# Reshaping a minibinder's interface with a DUF3768 protein

We begin with an 80-residue minibinder that lays its sheet and a helix against a DUF3768 domain-containing protein from Myxococcia. Nothing here rests on binding measurements; every structure and effect is predicted.

Target: MSPTEKIAHLNDKARKGLLPGSTKVLLTREVTALPEDVLERLVGAVKTFDAFSEENDPYGERDFGAVELEGERYFWKIDYYDRSLRFGAEDPSDTTETVRVLTLMHASEY

Starting design: MLTEYTVTVDKPDSGIRIVSFEIELSDGSEIRLYLFYDFDDGAYWAYAELDGDPDISVFSLVKDVEFDPETLTFRVYIEE

Predicted starting complex, target first:
Amino acid sequence: MSPTEKIAHLNDKARKGLLPGSTKVLLTREVTALPEDVLERLVGAVKTFDAFSEENDPYGERDFGAVELEGERYFWKIDYYDRSLRFGAEDPSDTTETVRVLTLMHASEY
Amino acid sequence: MLTEYTVTVDKPDSGIRIVSFEIELSDGSEIRLYLFYDFDDGAYWAYAELDGDPDISVFSLVKDVEFDPETLTFRVYIEE
């Protein structure tokens, strides 16, 4: 498995809630304003996202995507931090030293 | 000081459920925790915001999040 494929596989797991010990979720202001039932559906749409292409994922890391929900457009994005959350991770494939921050945002906040 | 908070998800269901609640910190500021549980695969996440400002540094306050599927209860450990 190439280094990029390993990172992408970990990002799939993080997005699906399968790395709870090394993934944190950040909701932006417009997302926190959503009714909880809408937020539940948004999280579900992010977990099931599979529309990656060379155009929207040119480095193959599967770390960003857009979903449409009830007439609004949202983005999700994964960033890699060290355990202190102060600096970027040195090796995003090392889940023991990397915190993935999954951010859900309205398209207007990007 | 490590403080434990508990919250129960109302059920029964499949799919994702979210519960949220607010915690007032000792300095008078507030955080809101969102706890996500996926009944189909048993996955969960937690999110916190401080006074409506979504900053990743707030995660240093949330020391651990546990979920008991038999009681549908989250336990959240906060250390100021």

The binder's I16, I18, F36 and W45 cover a target helix carrying L39, E40, V43 and K47. The binder's R17 forms a salt bridge with target E40, as D38 and D41 do with target K47. Further along, binder Y47 rests on the target's strand residues V25 and L27. Each round makes replacements in the parent sequence, the best design so far.

## Round 1: I18D and P54V

With I18D and P54V, the model finds binding less likely. On the second strand, I18 touches the target's L39 and E40. Aspartate loses L39 and brings negative charge close to target E36 and E40, probably causing repulsion. The loop valine also loses proline's contacts with target L26 and T28.

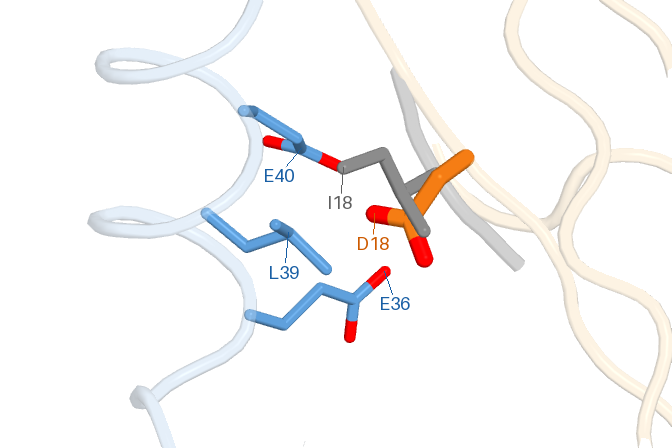
I18D beside target E36, L39 and E40, with the old side chain gray, the new one orange and target residues blue. These views use one predicted model apiece and draw its polar contacts as dashes; the discussion ignores those that don't recur across predictions.

## Round 2: I16V and Y47K

I16V with Y47K is far less likely to bind, by the model. The complex cannot be placed reliably, so we have only the old contacts. Valine shortens a side chain that reaches the target's V43 and K47, while lysine puts a charge where a ring covers hydrophobic V25 and L27. Either could matter.

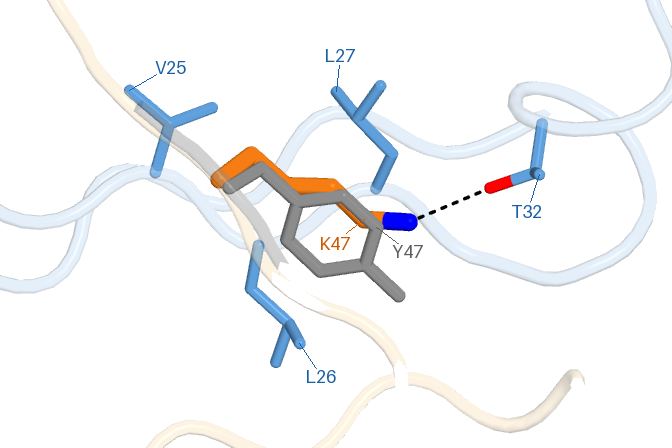
Y47K with target V25, L26, L27 and T32.

## Round 3: R17E and F59N

R17E and F59N make predicted binding far less likely. Again, no dependable arrangement emerges. Plausibly, glutamate repels the target's E40, arginine's former partner, while small, polar asparagine cannot replace the helix's phenylalanine against target K24 and V25.

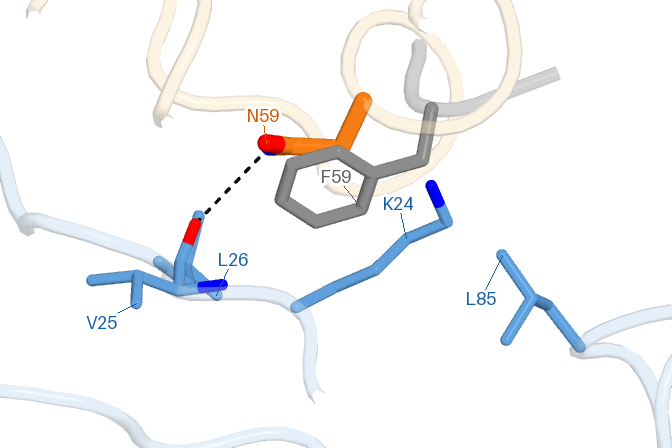
F59N with target K24, V25, L26 and L85.

## Round 4: A43S and I56L

Given A43S and I56L, the model rates the design more likely to bind. On the fourth strand, serine keeps alanine's contact with target G17 and adds hydrogen bonds to the target's K47 and K16 backbone. Leucine retains target Y81 and V101 but loses L85. The added bonds are an appealing explanation, though we cannot separate the replacements. Both enter the parent sequence.

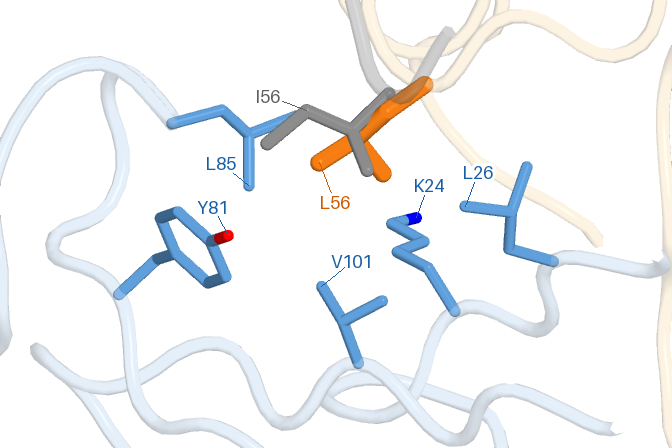
I56L among target K24, L26, Y81, L85 and V101.

## Round 5: F36W and P54A

Next come F36W and P54A, and the modelled chance of binding drops sharply. On the third strand, tryptophan trades the target's L39 for V25, and the binder's neighboring W45 loses target V43. The larger ring may disturb this hydrophobic cluster. At 54, alanine gives up contacts that are already faint.

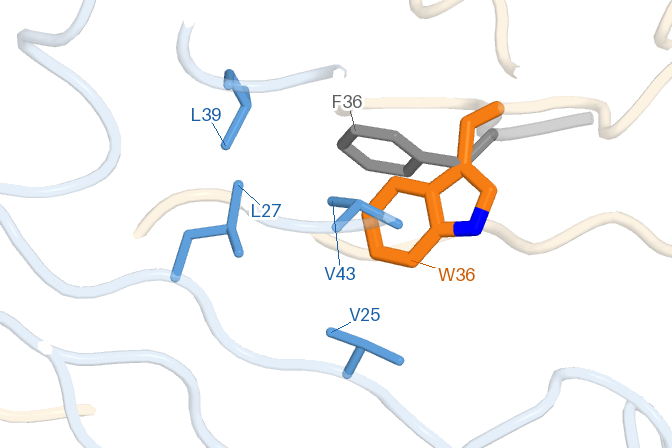
F36W with target V25, L27, L39 and V43.

## Round 6: Y44K and E49V

The design carrying Y44K and E49V is less likely to bind, by the model. Y44 lies against the target's P20, and its backbone hydrogen-bonds to G17. Lysine loses that bond and only grazes the proline, perhaps loosening this edge. Position 49 makes little contact either way.

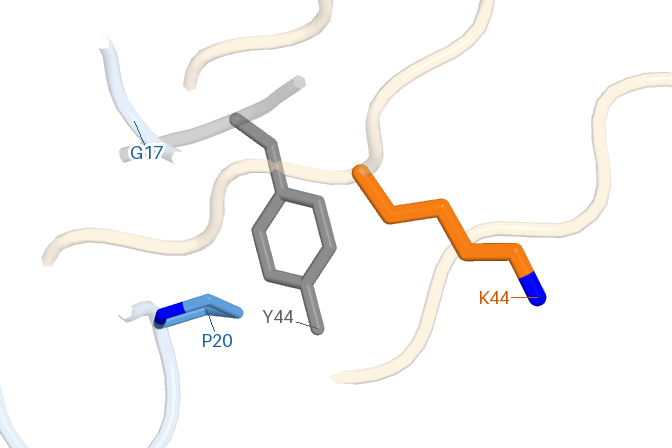
Y44K beside target G17 and P20.

## Round 7: R17N and Y44T

R17N together with Y44T lowers the predicted likelihood of binding. Position 17 now only brushes the target's E40, as arginine or asparagine. Threonine preserves the backbone bond to target G17 but loses P20, suggesting that the tyrosine ring itself contributes.

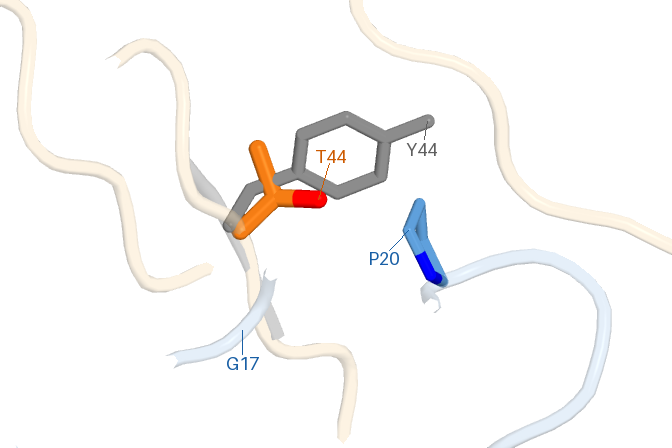
Y44T beside target G17 and P20.

## Round 8: S43D and D55N

For S43D with D55N, the model judges binding far less likely. Aspartate might seem suited to the nearby target lysines, yet it loses both of serine's hydrogen bonds. Its side chain cannot donate to the target's K16 backbone, which may explain part of the loss. Position 55 stays marginal beside target L26.

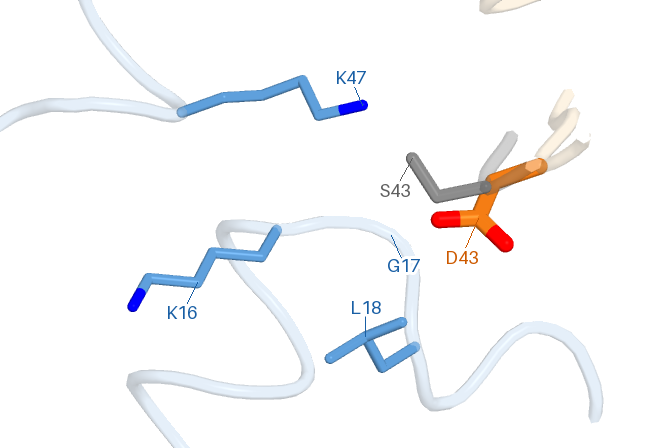
S43D near target K16, G17, L18 and K47.

## Round 9: F36Y and Y44W

Combining F36Y and Y44W leaves the design far less likely to bind, by the model. Tryptophan keeps tyrosine's contacts with the target's G17 and P20. At 36, tyrosine holds target V43 but loses L39, and its hydroxyl may be unwelcome in such hydrophobic surroundings.

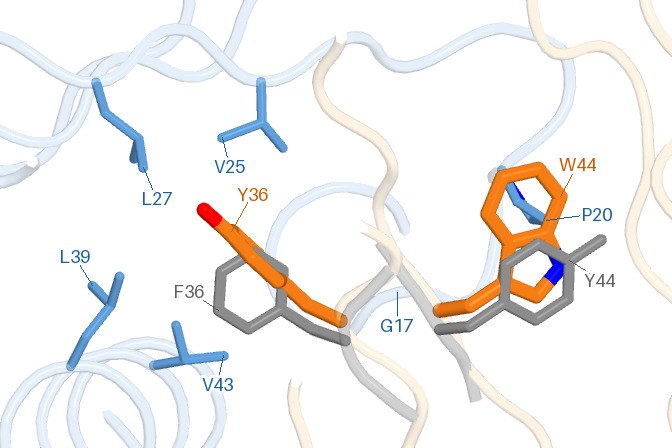
F36Y and Y44W with target G17, P20, V25, L27, L39 and V43.

## Round 10: D38S and Y44W

When D38S accompanies Y44W, predicted binding becomes less likely. Serine removes the salt bridge to the target's K47, and the binder's D41 loses its bridge too, a plausible cost. Tryptophan again retains its contacts. Since the previous round shares Y44W and falls further, F36Y appears more damaging than D38S.

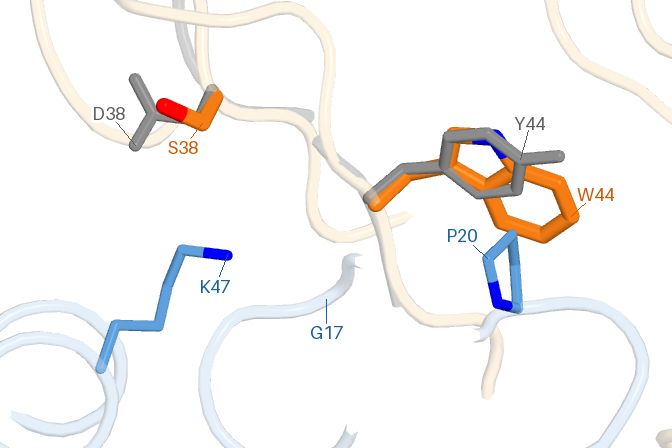
Y44W and D38S with target G17, P20 and K47.

## Round 11: R17Y and F59H

The model considers R17Y with F59H less likely to bind. Tyrosine, like arginine, hardly reaches the target's E40. Histidine keeps target K24 and gains a hydrogen bond to the V25 backbone, but loses phenylalanine's contact with L85. A smaller, more polar ring may suit this surface less well.

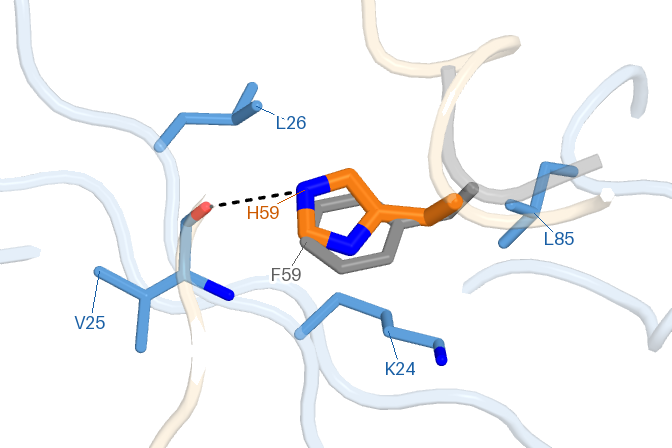
F59H with target K24, V25, L26 and L85.

## Round 12: I16L and F59L

After I16L and F59L, the computed prospect of binding is much poorer. L16 keeps the target's V43 and adds E40, while L59 stays on K24 and trades L85 for L26. These contacts do not explain so large a drop, though altered branching or the missing ring could contribute.

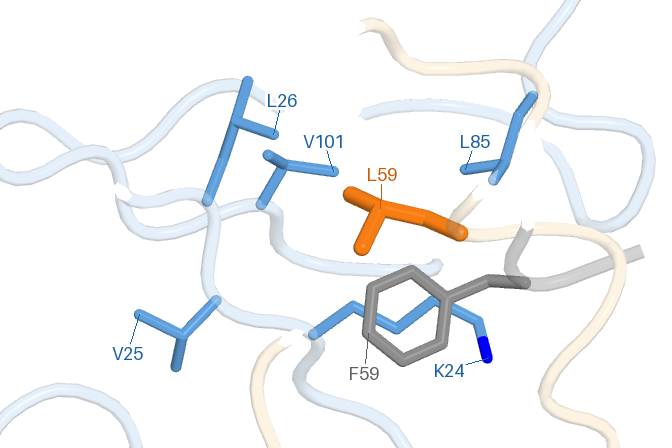
F59L with target K24, V25, L26, L85 and V101.

## Round 13: D41Q and A46V

D41Q plus A46V is far less likely to bind, according to the model. Neutral glutamine gives up the loop's salt bridge to target K47. Valine, like alanine, only skims target V25, although its bulk might hinder the strands' approach. Neither can be singled out.

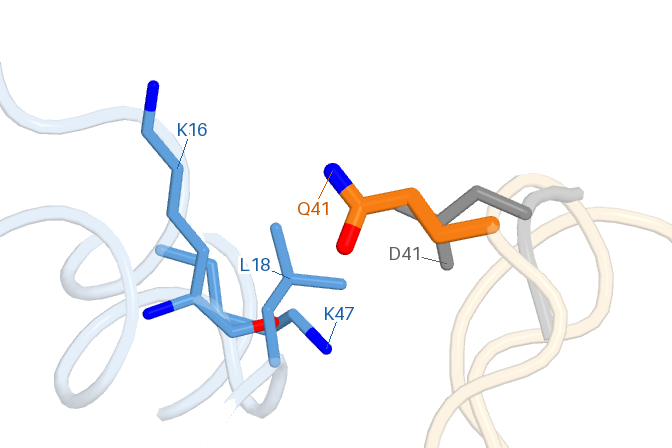
D41Q near target K16, L18 and K47.

## Round 14: Y44L and Y47F

With Y44L and Y47F, binding is predicted to be less likely. Leucine loses the backbone bond to target G17 and most contact with P20. Phenylalanine still covers target V25 and L27 but loses L26 and T32, so both tyrosines may offer something their substitutes lack.

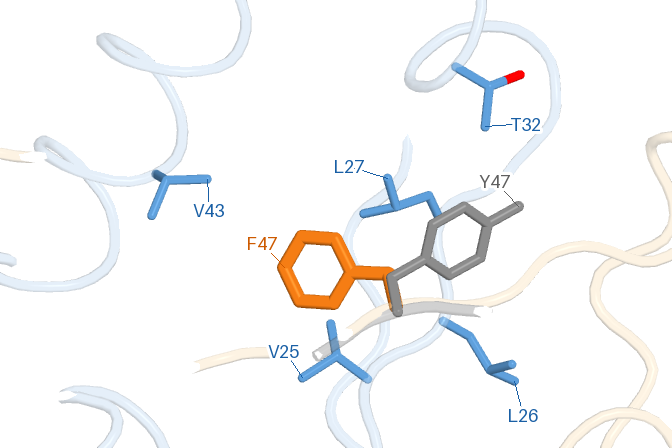
Y47F with target V25, L26, L27, T32 and V43.

## Round 15: S43A and Y47Q

S43A and Y47Q sharply reduce the modelled likelihood of binding. Returning to alanine removes the hydrogen bonds to the target's K16 and K47. Glutamine still reaches target V25, L26 and L27, but loses T32 and probably covers this hydrophobic strand less well than a ring.

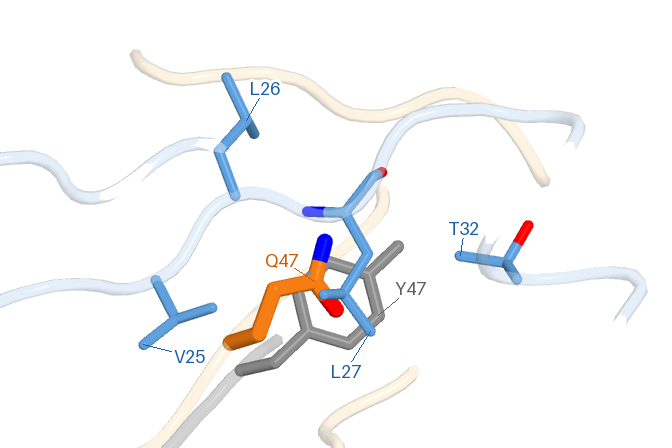
Y47Q with target V25, L26, L27 and T32.

## Round 16: L56E and F59Y

Here L56E and F59Y yield a design less likely to bind, by the model. Glutamate loses leucine's contacts with the target's Y81 and V101, as we might expect of a charge facing a hydrophobic patch. Tyrosine keeps target K24 and exchanges L85 for L26. New backbone bonds from binder A48 to target V25 and L27 apparently do not compensate.

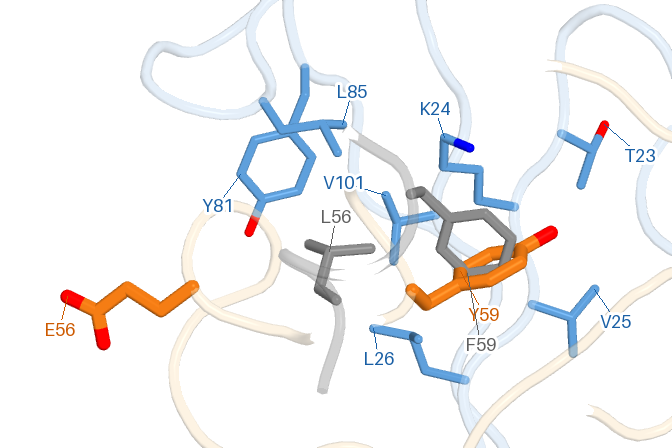
F59Y and L56E with target T23, K24, V25, L26, Y81, L85 and V101.

## Round 17: R17Y and F59W

Pairing R17Y with F59W makes binding more likely, by the model, and both join the parent sequence. Y17 remains peripheral to target E40. Round 11 differs only at 59, so tryptophan is favored over histidine there. Its broad ring may better cover the aliphatic stem of target K24. The contacts alone do not explain the gain, since those with target L85 and Y81 disappear, as does binder D41's salt bridge.

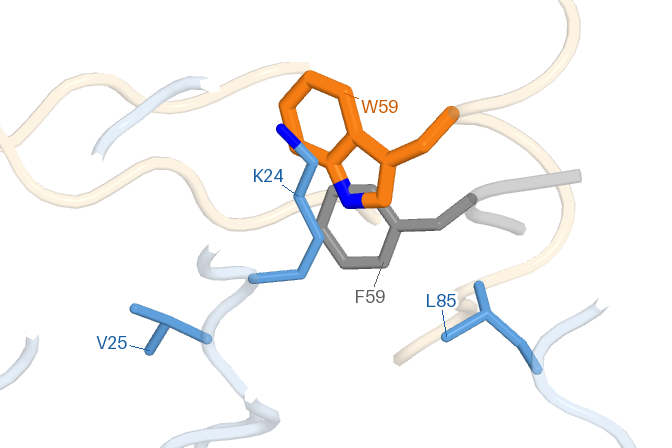
F59W with target K24, V25 and L85.

## The resulting design

The best design carries R17Y, A43S, I56L and F59W. By the model, it is far more likely to bind than the start, and its interface is predicted with confidence.

Final design: MLTEYTVTVDKPDSGIYIVSFEIELSDGSEIRLYLFYDFDDGSYWAYAELDGDPDLSVWSLVKDVEFDPETLTFRVYIEE

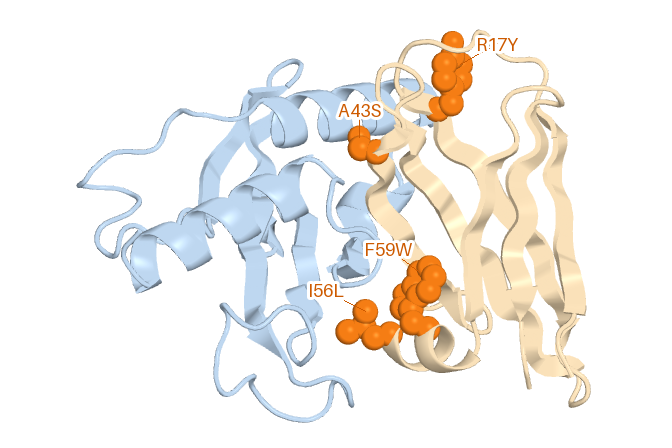
The final complex, with the target pale blue, the binder pale orange and side chains that differ from the start as orange spheres.

## What this target wants

The predictions favor a hydrophobic center. Binder I16, F36 and W45 surround the target's V43, with W45, never varied, also reaching V25, V46, L102 and L104. Binder Y47 covers target V25 and L27. On the binder's helix, they favor a hydrophobic residue at 56, near target L26 and V101, and tryptophan at 59, against K24.

Around that center, they favor precise polar contacts: serine at 43 bonding to the target's K16 backbone and K47, aspartate at 38 pairing with K47, and backbone bonds from binder Y44 and A46 to target G17 and V25.

They argue against acids at 17 and 18 near the target's E36 and E40, or at 43 and 56. They also disfavor enlarging F36, removing the ring at 44, 47 or 59, and neutralizing D38 or D41. Because replacements come in pairs, each single-position preference remains an inference.